# Nanobody loops on mL53: a walk through the interface

The target is the large ribosomal subunit protein mL53 from Saccharomycetales.

Target sequence: MITKYFTSAIVRMPPAGHAAKLARVFLAQIPPRQRTDIDVQFKLLNPTETAVPEIKVKFKDGTLLDVDPLTTSTREMVETFDRHSRKLQVEDALKE

Starting nanobody, numbered straight along the chain: EVQLVESGGGLVQPGGSLRLSCAASGRTDGIVFMAWFRQAPGQEREFVAGIIVIFGITLYADSVRGRFTNSRDNSKNTLYLQMNSLRAEDTAVYYCAASEEAILGKSARPDKGYYWGQGTLVTVSS

This is the structural model for those sequences.
């Protein structure tokens, strides 16, 4: 997962299940050197609450993208965020 | 409702090692993030290391990366900081912190939304 262009993220999920596994993969794929550079808001939801799980990313260009943690596969999540990161990577290369 | 008690501070020579402990008690089932902060005299409290409790995912300030290791004993609600290759600039009061809602990264503030311990002094001197 290309995280170079992330500025912040919101991660909200129940303590177990698919959404929790997806959140773990999302957070673990942030390189250790970048984990303090990206502003992550993390909240654990009570499993009996009606609150909706969320993974949302803000990019350096101000773009906001999210995925539904209940239904999105790991591959789909990575592809969703990487598509925008690759766009920004191309734009950076053209500015040189 | 959450009490944090730090221990393991002391005097150590440069290049030495020290292991800090933070025991959490009270209503700890809502804690999602635990961290170490430190404050040298005349300085603001700064982030050192943190852990997302349920995932074991660690975060480190650049100044301590590769020298300090954050870990947790799941059975005892105890956070550890293994400090190796200590330097004079590591001299500070080290505080344990816990939060029911984690705000990580550069926007994290040491005085917002955290439970705090009383601190343990680490002195690195010849």

Every structure and every effect on binding described here was computed by a structure prediction model; nothing was measured.

## CDR2 and CDR3 against the helices and the first strand

The first mutant was I54Y/T58R/K106R. In the starting nanobody, Ile54 only grazed the target's Phe42 and Leu44, while Thr58 made a backbone hydrogen bond to Arg35. Lys106, in CDR3, packed against Asp37 and made backbone hydrogen bonds to Thr36 and Asp39. Predicted binding was strongly reduced, and the model could not place the new side chains with confidence. One plausible cause is T58R, which put a positive charge beside the target's own Arg35.

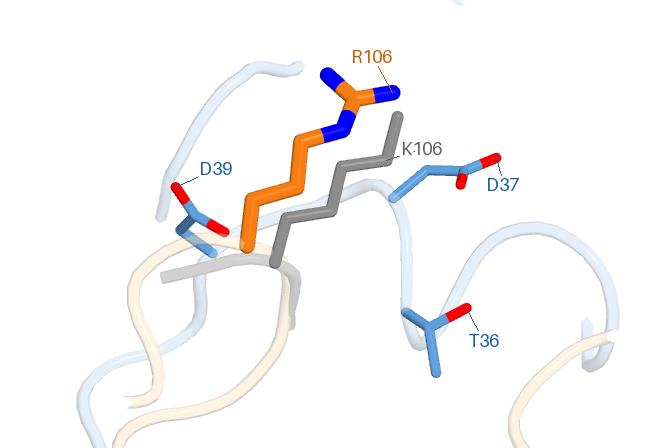
Close-up of K106R near the target's Thr36, Asp37 and Asp39, with the old side chain in gray, the new one in orange and the target residues in blue. Each close-up shows one of several predicted models, with close polar atoms joined by dashes; some don't hold up in repeat predictions, and the text doesn't count them.

Next came F55Y/G105D. Phe55 of CDR2 sat among the target's Met13, Ala23, Arg24, Leu27 and Phe42, and Gly105 lightly touched Arg35, Thr36, Ile38 and Asp39. The calculation strongly disfavored the pair, again without a trustworthy placement. Tyrosine keeps the ring but adds a polar hydroxyl, which may suit this largely greasy pocket poorly; the aspartate's share can't be separated out.

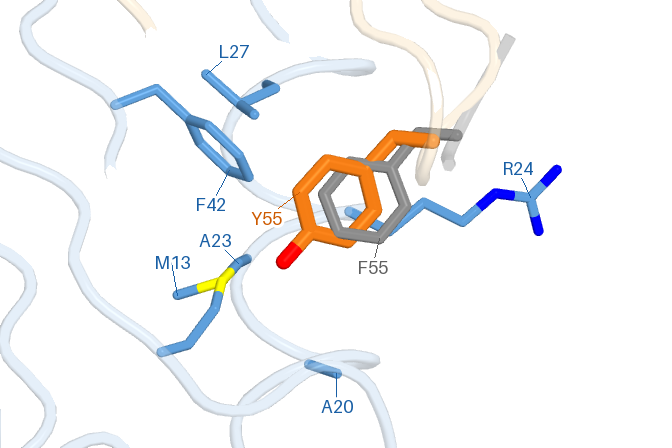
Close-up of F55Y, laid onto the earlier design's pose, with the target's Met13, Ala20, Ala23, Arg24, Leu27 and Phe42.

The third mutant, I52L/L104I/G105V, combined three modest changes among aliphatic residues and glycine. Ile52 packed on the target's Phe42. Leu104 packed on Val40 and shared a backbone-to-backbone hydrogen bond with it, and Gly105 had the same light contacts as before. Predicted affinity was much lower, with no reliable new contacts to read. Valine may simply have been too bulky where glycine had no side chain at all.

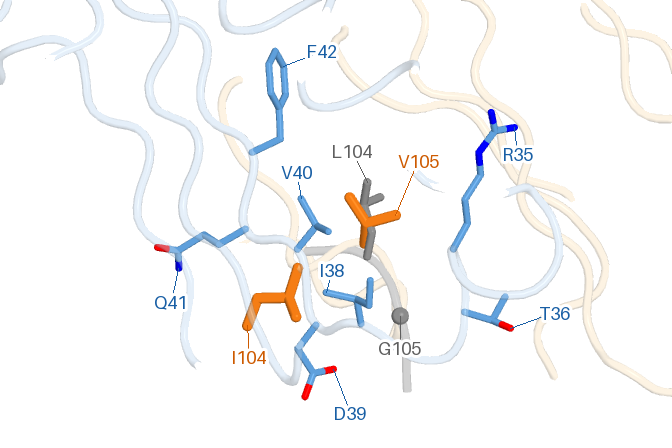
Close-up of L104I and G105V with the target's Arg35, Thr36, Ile38, Asp39, Val40, Gln41 and Phe42.

## Where the loops meet Phe42 and its neighbors

I52G/E101D shortened two side chains. Ile52 still packed on the target's Phe42, and Glu101 of CDR3 lay against Lys43. The mutant was predicted to be strongly deleterious, and its contacts could not be resolved. Glycine has no side chain to cover Phe42, a likely part of the loss, whereas aspartate at least kept the negative charge facing Lys43.

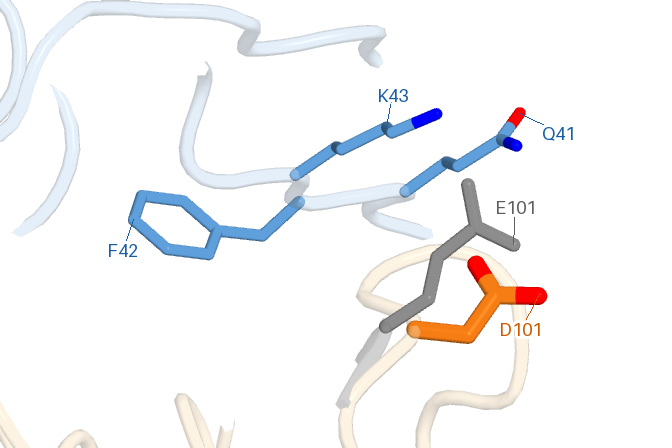
Close-up of E101D, laid onto the earlier design's pose, with the target's Gln41, Phe42 and Lys43.

F55L/L59I stayed within CDR2. Phe55 filled the pocket described above, and Leu59 packed on the target's Arg35 and Thr36. Predicted binding was reduced, though less drastically than in the mutants before it. The new positions were uncertain, but leucine is smaller than phenylalanine and lacks its ring, so it probably filled the pocket less well.

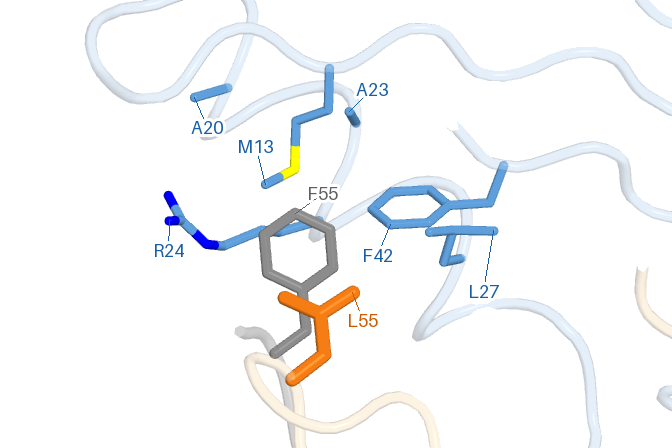
Close-up of F55L with the target's Met13, Ala20, Ala23, Arg24, Leu27 and Phe42.

In I52F/E101Y, both mutations brought in aromatic rings, one facing the target's Phe42 and the other facing Lys43. The pair was predicted to be harmful, to a plain rather than a large degree. No confident contacts emerged. Tyrosine gave up the negative charge near Lys43, which may have contributed, but the effect of I52F is tangled up with it.

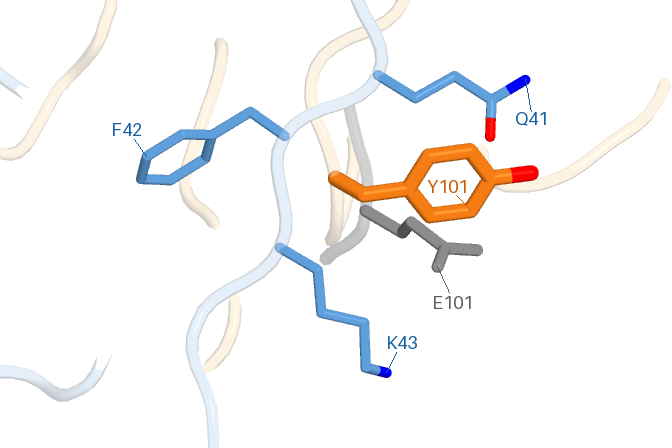
Close-up of E101Y with the target's Gln41, Phe42 and Lys43.

## The tip of CDR3, from Val40 to Asp39

V32M/G105S/K106D reached from CDR1 to CDR3. Val32 packed on the target's Phe42 and Leu44, Gly105 made its light contacts, and Lys106 sat against Asp37 with backbone bonds to Thr36 and Asp39. Predicted binding fell sharply, and the new side chains had no dependable placement. K106D offers the clearest suspect: it set a negative charge next to two target aspartates.

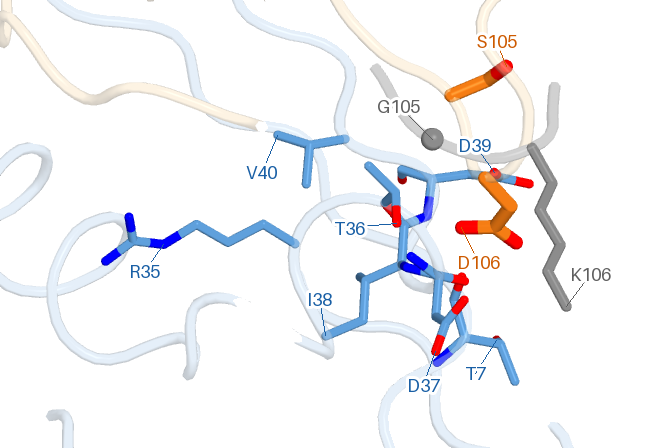
Close-up of K106D and G105S, laid onto the earlier design's pose, with the target's Thr7, Arg35, Thr36, Asp37, Ile38, Asp39 and Val40.

The next mutant was E101Q/L104W. Glu101 packed on the target's Lys43, and Leu104 packed on Val40 while pairing with its backbone. This time predicted binding was improved, and the double mutant became the best design so far. Gln101 still packed on Lys43. Trp104 kept the Val40 contacts, added packing on Leu27 and Phe42, and formed a side-chain hydrogen bond to the backbone of Arg35. The larger aromatic surface probably helped, although the two mutations were never tested apart.

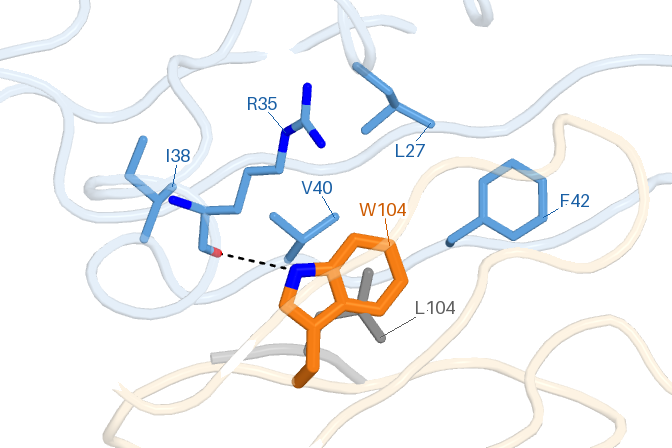
Close-up of L104W with the target's Leu27, Arg35, Ile38, Val40 and Phe42.

Built on that design, L59F/A102I enlarged two side chains. Leu59 packed on the target's Arg35 and Thr36; Ala102 packed on Phe42 and paired with it backbone to backbone. The calculation disfavored the change. Phe59 kept Arg35 but lost Thr36, Ile102 kept only the backbone bond, and Phe55 let go of Ala23. Added bulk seems to have cost contacts rather than gained them.

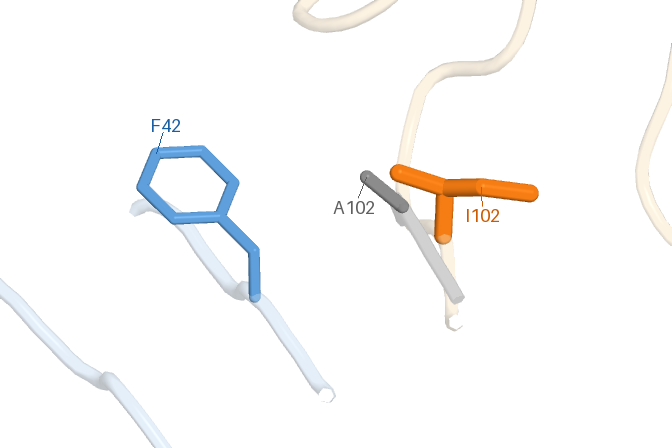
Close-up of A102I with the target's Phe42.

I54V/W104P followed. Ile54 now packed on the target's Met13, and Trp104 held the broad set of contacts just described. Predicted affinity was far lower, with neither new residue confidently placed. Proline could not replace the tryptophan's large aromatic surface, a likely reason for much of the drop.

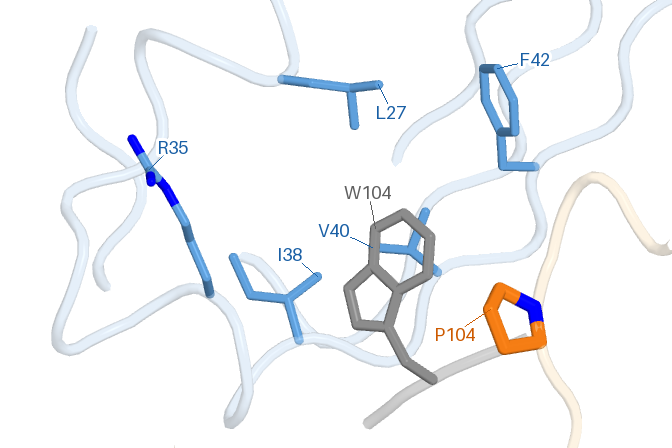
Close-up of W104P, laid onto the earlier design's pose, with the target's Leu27, Arg35, Ile38, Val40 and Phe42.

T58S/L59P returned to the end of CDR2, where Thr58 made its backbone hydrogen bond to the target's Arg35 and Leu59 packed on Arg35 and Thr36. The mutant was predicted to be deleterious. Ser58 and Pro59 only skimmed those residues, and packing by Ile54 on Met13 and by Phe55 on Ala23 disappeared. Proline's smaller side chain may have covered the surface less well than leucine.

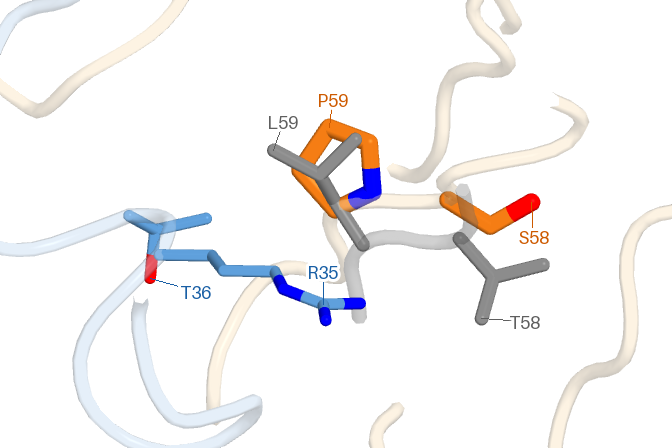
Close-up of L59P and T58S with the target's Arg35 and Thr36.

W104Y/S107N altered two CDR3 positions in the best design so far. Trp104 was as before; Ser107 bonded to the target's Asp39 through both its backbone and its side chain. Predicted binding improved, and this mutant took over as the best design so far. Yet Tyr104 touched only Val40, Asn107 kept only the backbone bond, and several CDR2 contacts were lost. The contacts do not explain the gain.

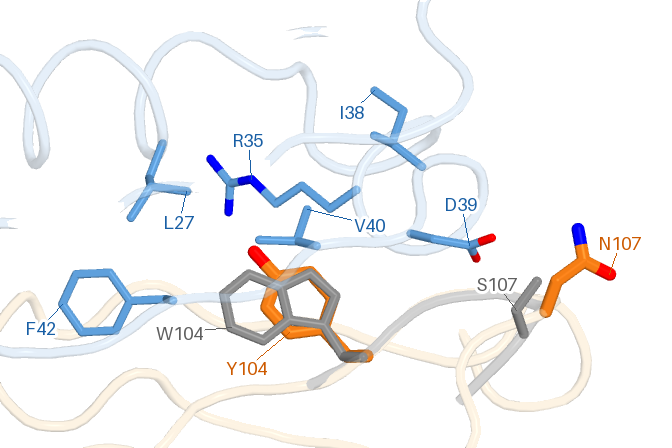
Close-up of W104Y and S107N with the target's Leu27, Arg35, Ile38, Asp39, Val40 and Phe42.

## Along CDR3, from Lys43 to Asp39

Q101E/A108H restored the original glutamate and introduced a histidine. Gln101 had packed on the target's Lys43, and Ala108 had made a backbone hydrogen bond to Asp39. Predicted binding was essentially unchanged, so the best design so far stayed in place. Glu101 kept Lys43 and gained a hydrogen bond to Gln41, but His108 lost steady contact and Lys106 lost a salt bridge with Asp37. These gains and losses may have offset one another.

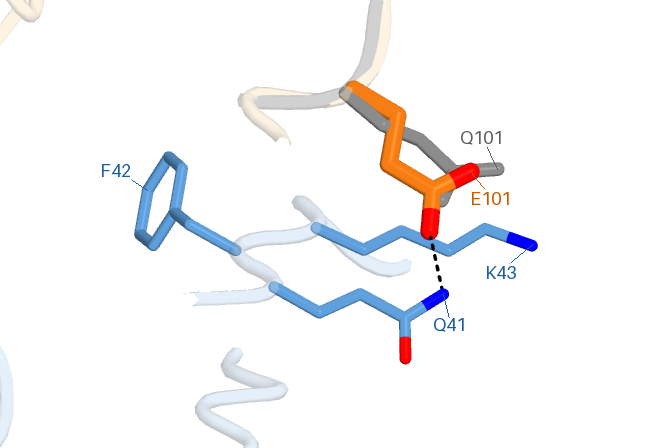
Close-up of Q101E with the target's Gln41, Phe42 and Lys43.

I52L/Q101G/N107R came next. Ile52 was now only brushing the target's Leu27 and Phe42, Gln101 packed on Lys43, and Asn107 made a backbone bond to Asp39. The mutant was predicted to be very harmful. This was despite Leu52 packing on Phe42 and Arg107 forming a salt bridge with Asp39, a sensible pairing of opposite charges. Gly101, without a side chain, lost Lys43, which may be part of the answer.

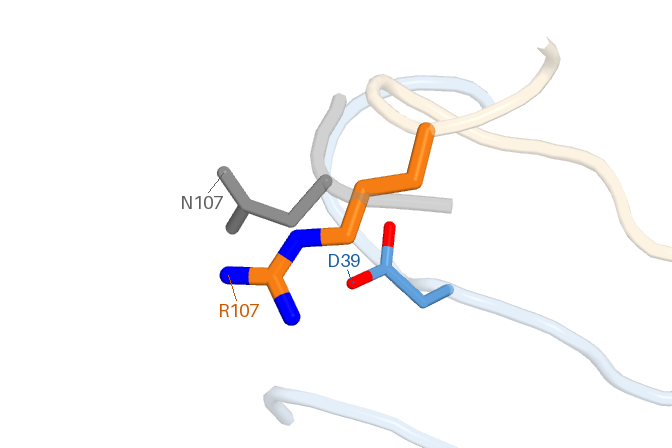
Close-up of N107R with the target's Asp39.

S99G/Q101E/I103V made three changes in CDR3. Ser99 had no steady contact with the target, Gln101 packed on Lys43, and Ile103 lightly touched Val40 and Gln41. The calculation favored the combination, which became the best design so far. The contacts at all three positions were much the same afterwards, and framework Phe47 even lost its packing on Thr36. Glutamate's negative charge suits Lys43, but the contacts leave the improvement unexplained.

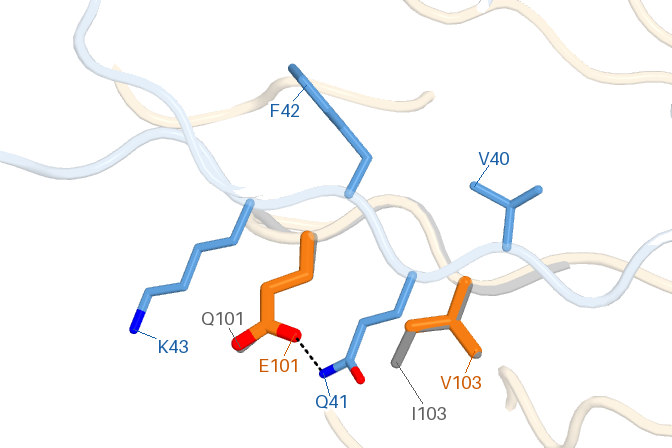
Close-up of Q101E and I103V with the target's Val40, Gln41, Phe42 and Lys43.

E101W/A102Y/A108H put three ring-bearing residues into that design. Glu101 packed on the target's Lys43, Ala102 packed on and paired with Phe42, and Ala108 barely reached Asp39. Predicted binding was strongly reduced, with no confident placement for any of the three. Crowding by the two large rings beside Phe42 is a reasonable suspicion.

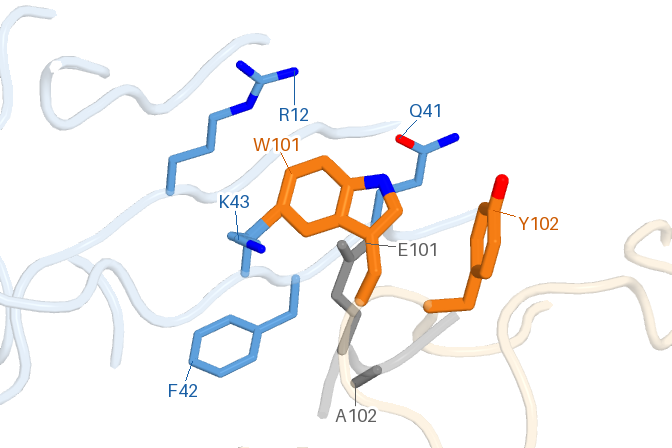
Close-up of A102Y and E101W with the target's Arg12, Gln41, Phe42 and Lys43.

I54F/Y104F tested phenylalanine in both loops. Ile54 now packed on the target's Phe42 and Leu44, and Tyr104 packed on Val40 while pairing with its backbone. The calculation strongly disfavored the pair. Phe54 had shifted to Met13 and Pro15, while Phe104 kept the contacts of Tyr104. Losing Ile54's hold on Phe42 and Leu44 may have mattered, though the loss of tyrosine's hydroxyl can't be excluded.

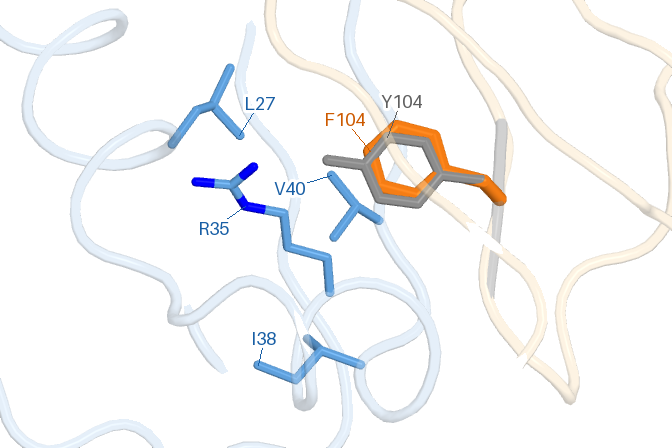
Close-up of Y104F with the target's Leu27, Arg35, Ile38 and Val40.

The best design overall was therefore the S99G/Q101E/I103V mutant. Relative to the start it carried S99G, I103V, L104Y and S107N, with Glu101 back in place, and its predicted binding was far better. The model was moderately confident in its interface.

Final nanobody sequence: EVQLVESGGGLVQPGGSLRLSCAASGRTDGIVFMAWFRQAPGQEREFVAGIIVIFGITLYADSVRGRFTNSRDNSKNTLYLQMNSLRAEDTAVYYCAAGEEAVYGKNARPDKGYYWGQGTLVTVSS

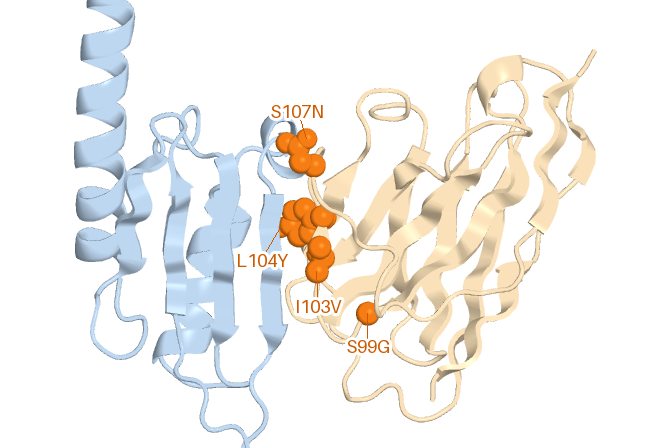
The whole final complex, with the target in pale blue, the binder in pale orange and the side chains that differ from the start as orange spheres.

## What this target wants from a binder

The predictions favor a greasy CDR2 surface against the target's Met13, Leu27 and Phe42. Phe55 is its center: both tyrosine and leucine there came with losses. Isoleucine at 52 and 54 and leucine at 59 also outlasted every replacement, though always in combination with other mutations.

In CDR3, the predictions favor a small residue at 102, next to Phe42, and glycine at 105. Position 104, over Val40, did well with a large aromatic residue that has a polar group, first tryptophan and then tyrosine; isoleucine, proline and phenylalanine all appeared in mutants that fared far worse. Glutamate or glutamine suits position 101, facing Lys43, while glycine, aspartate and bulky rings there accompanied losses.

Lysine at 106 fits the acidic stretch at Asp37 and Asp39, and a negative charge there is best avoided. At 107, asparagine arrived with a gain, while arginine arrived with a large loss despite its salt bridge. That is a useful caution: an attractive new contact does not guarantee better predicted binding. Since nearly every lesson comes from mutations made together, single mutants would be the natural next test.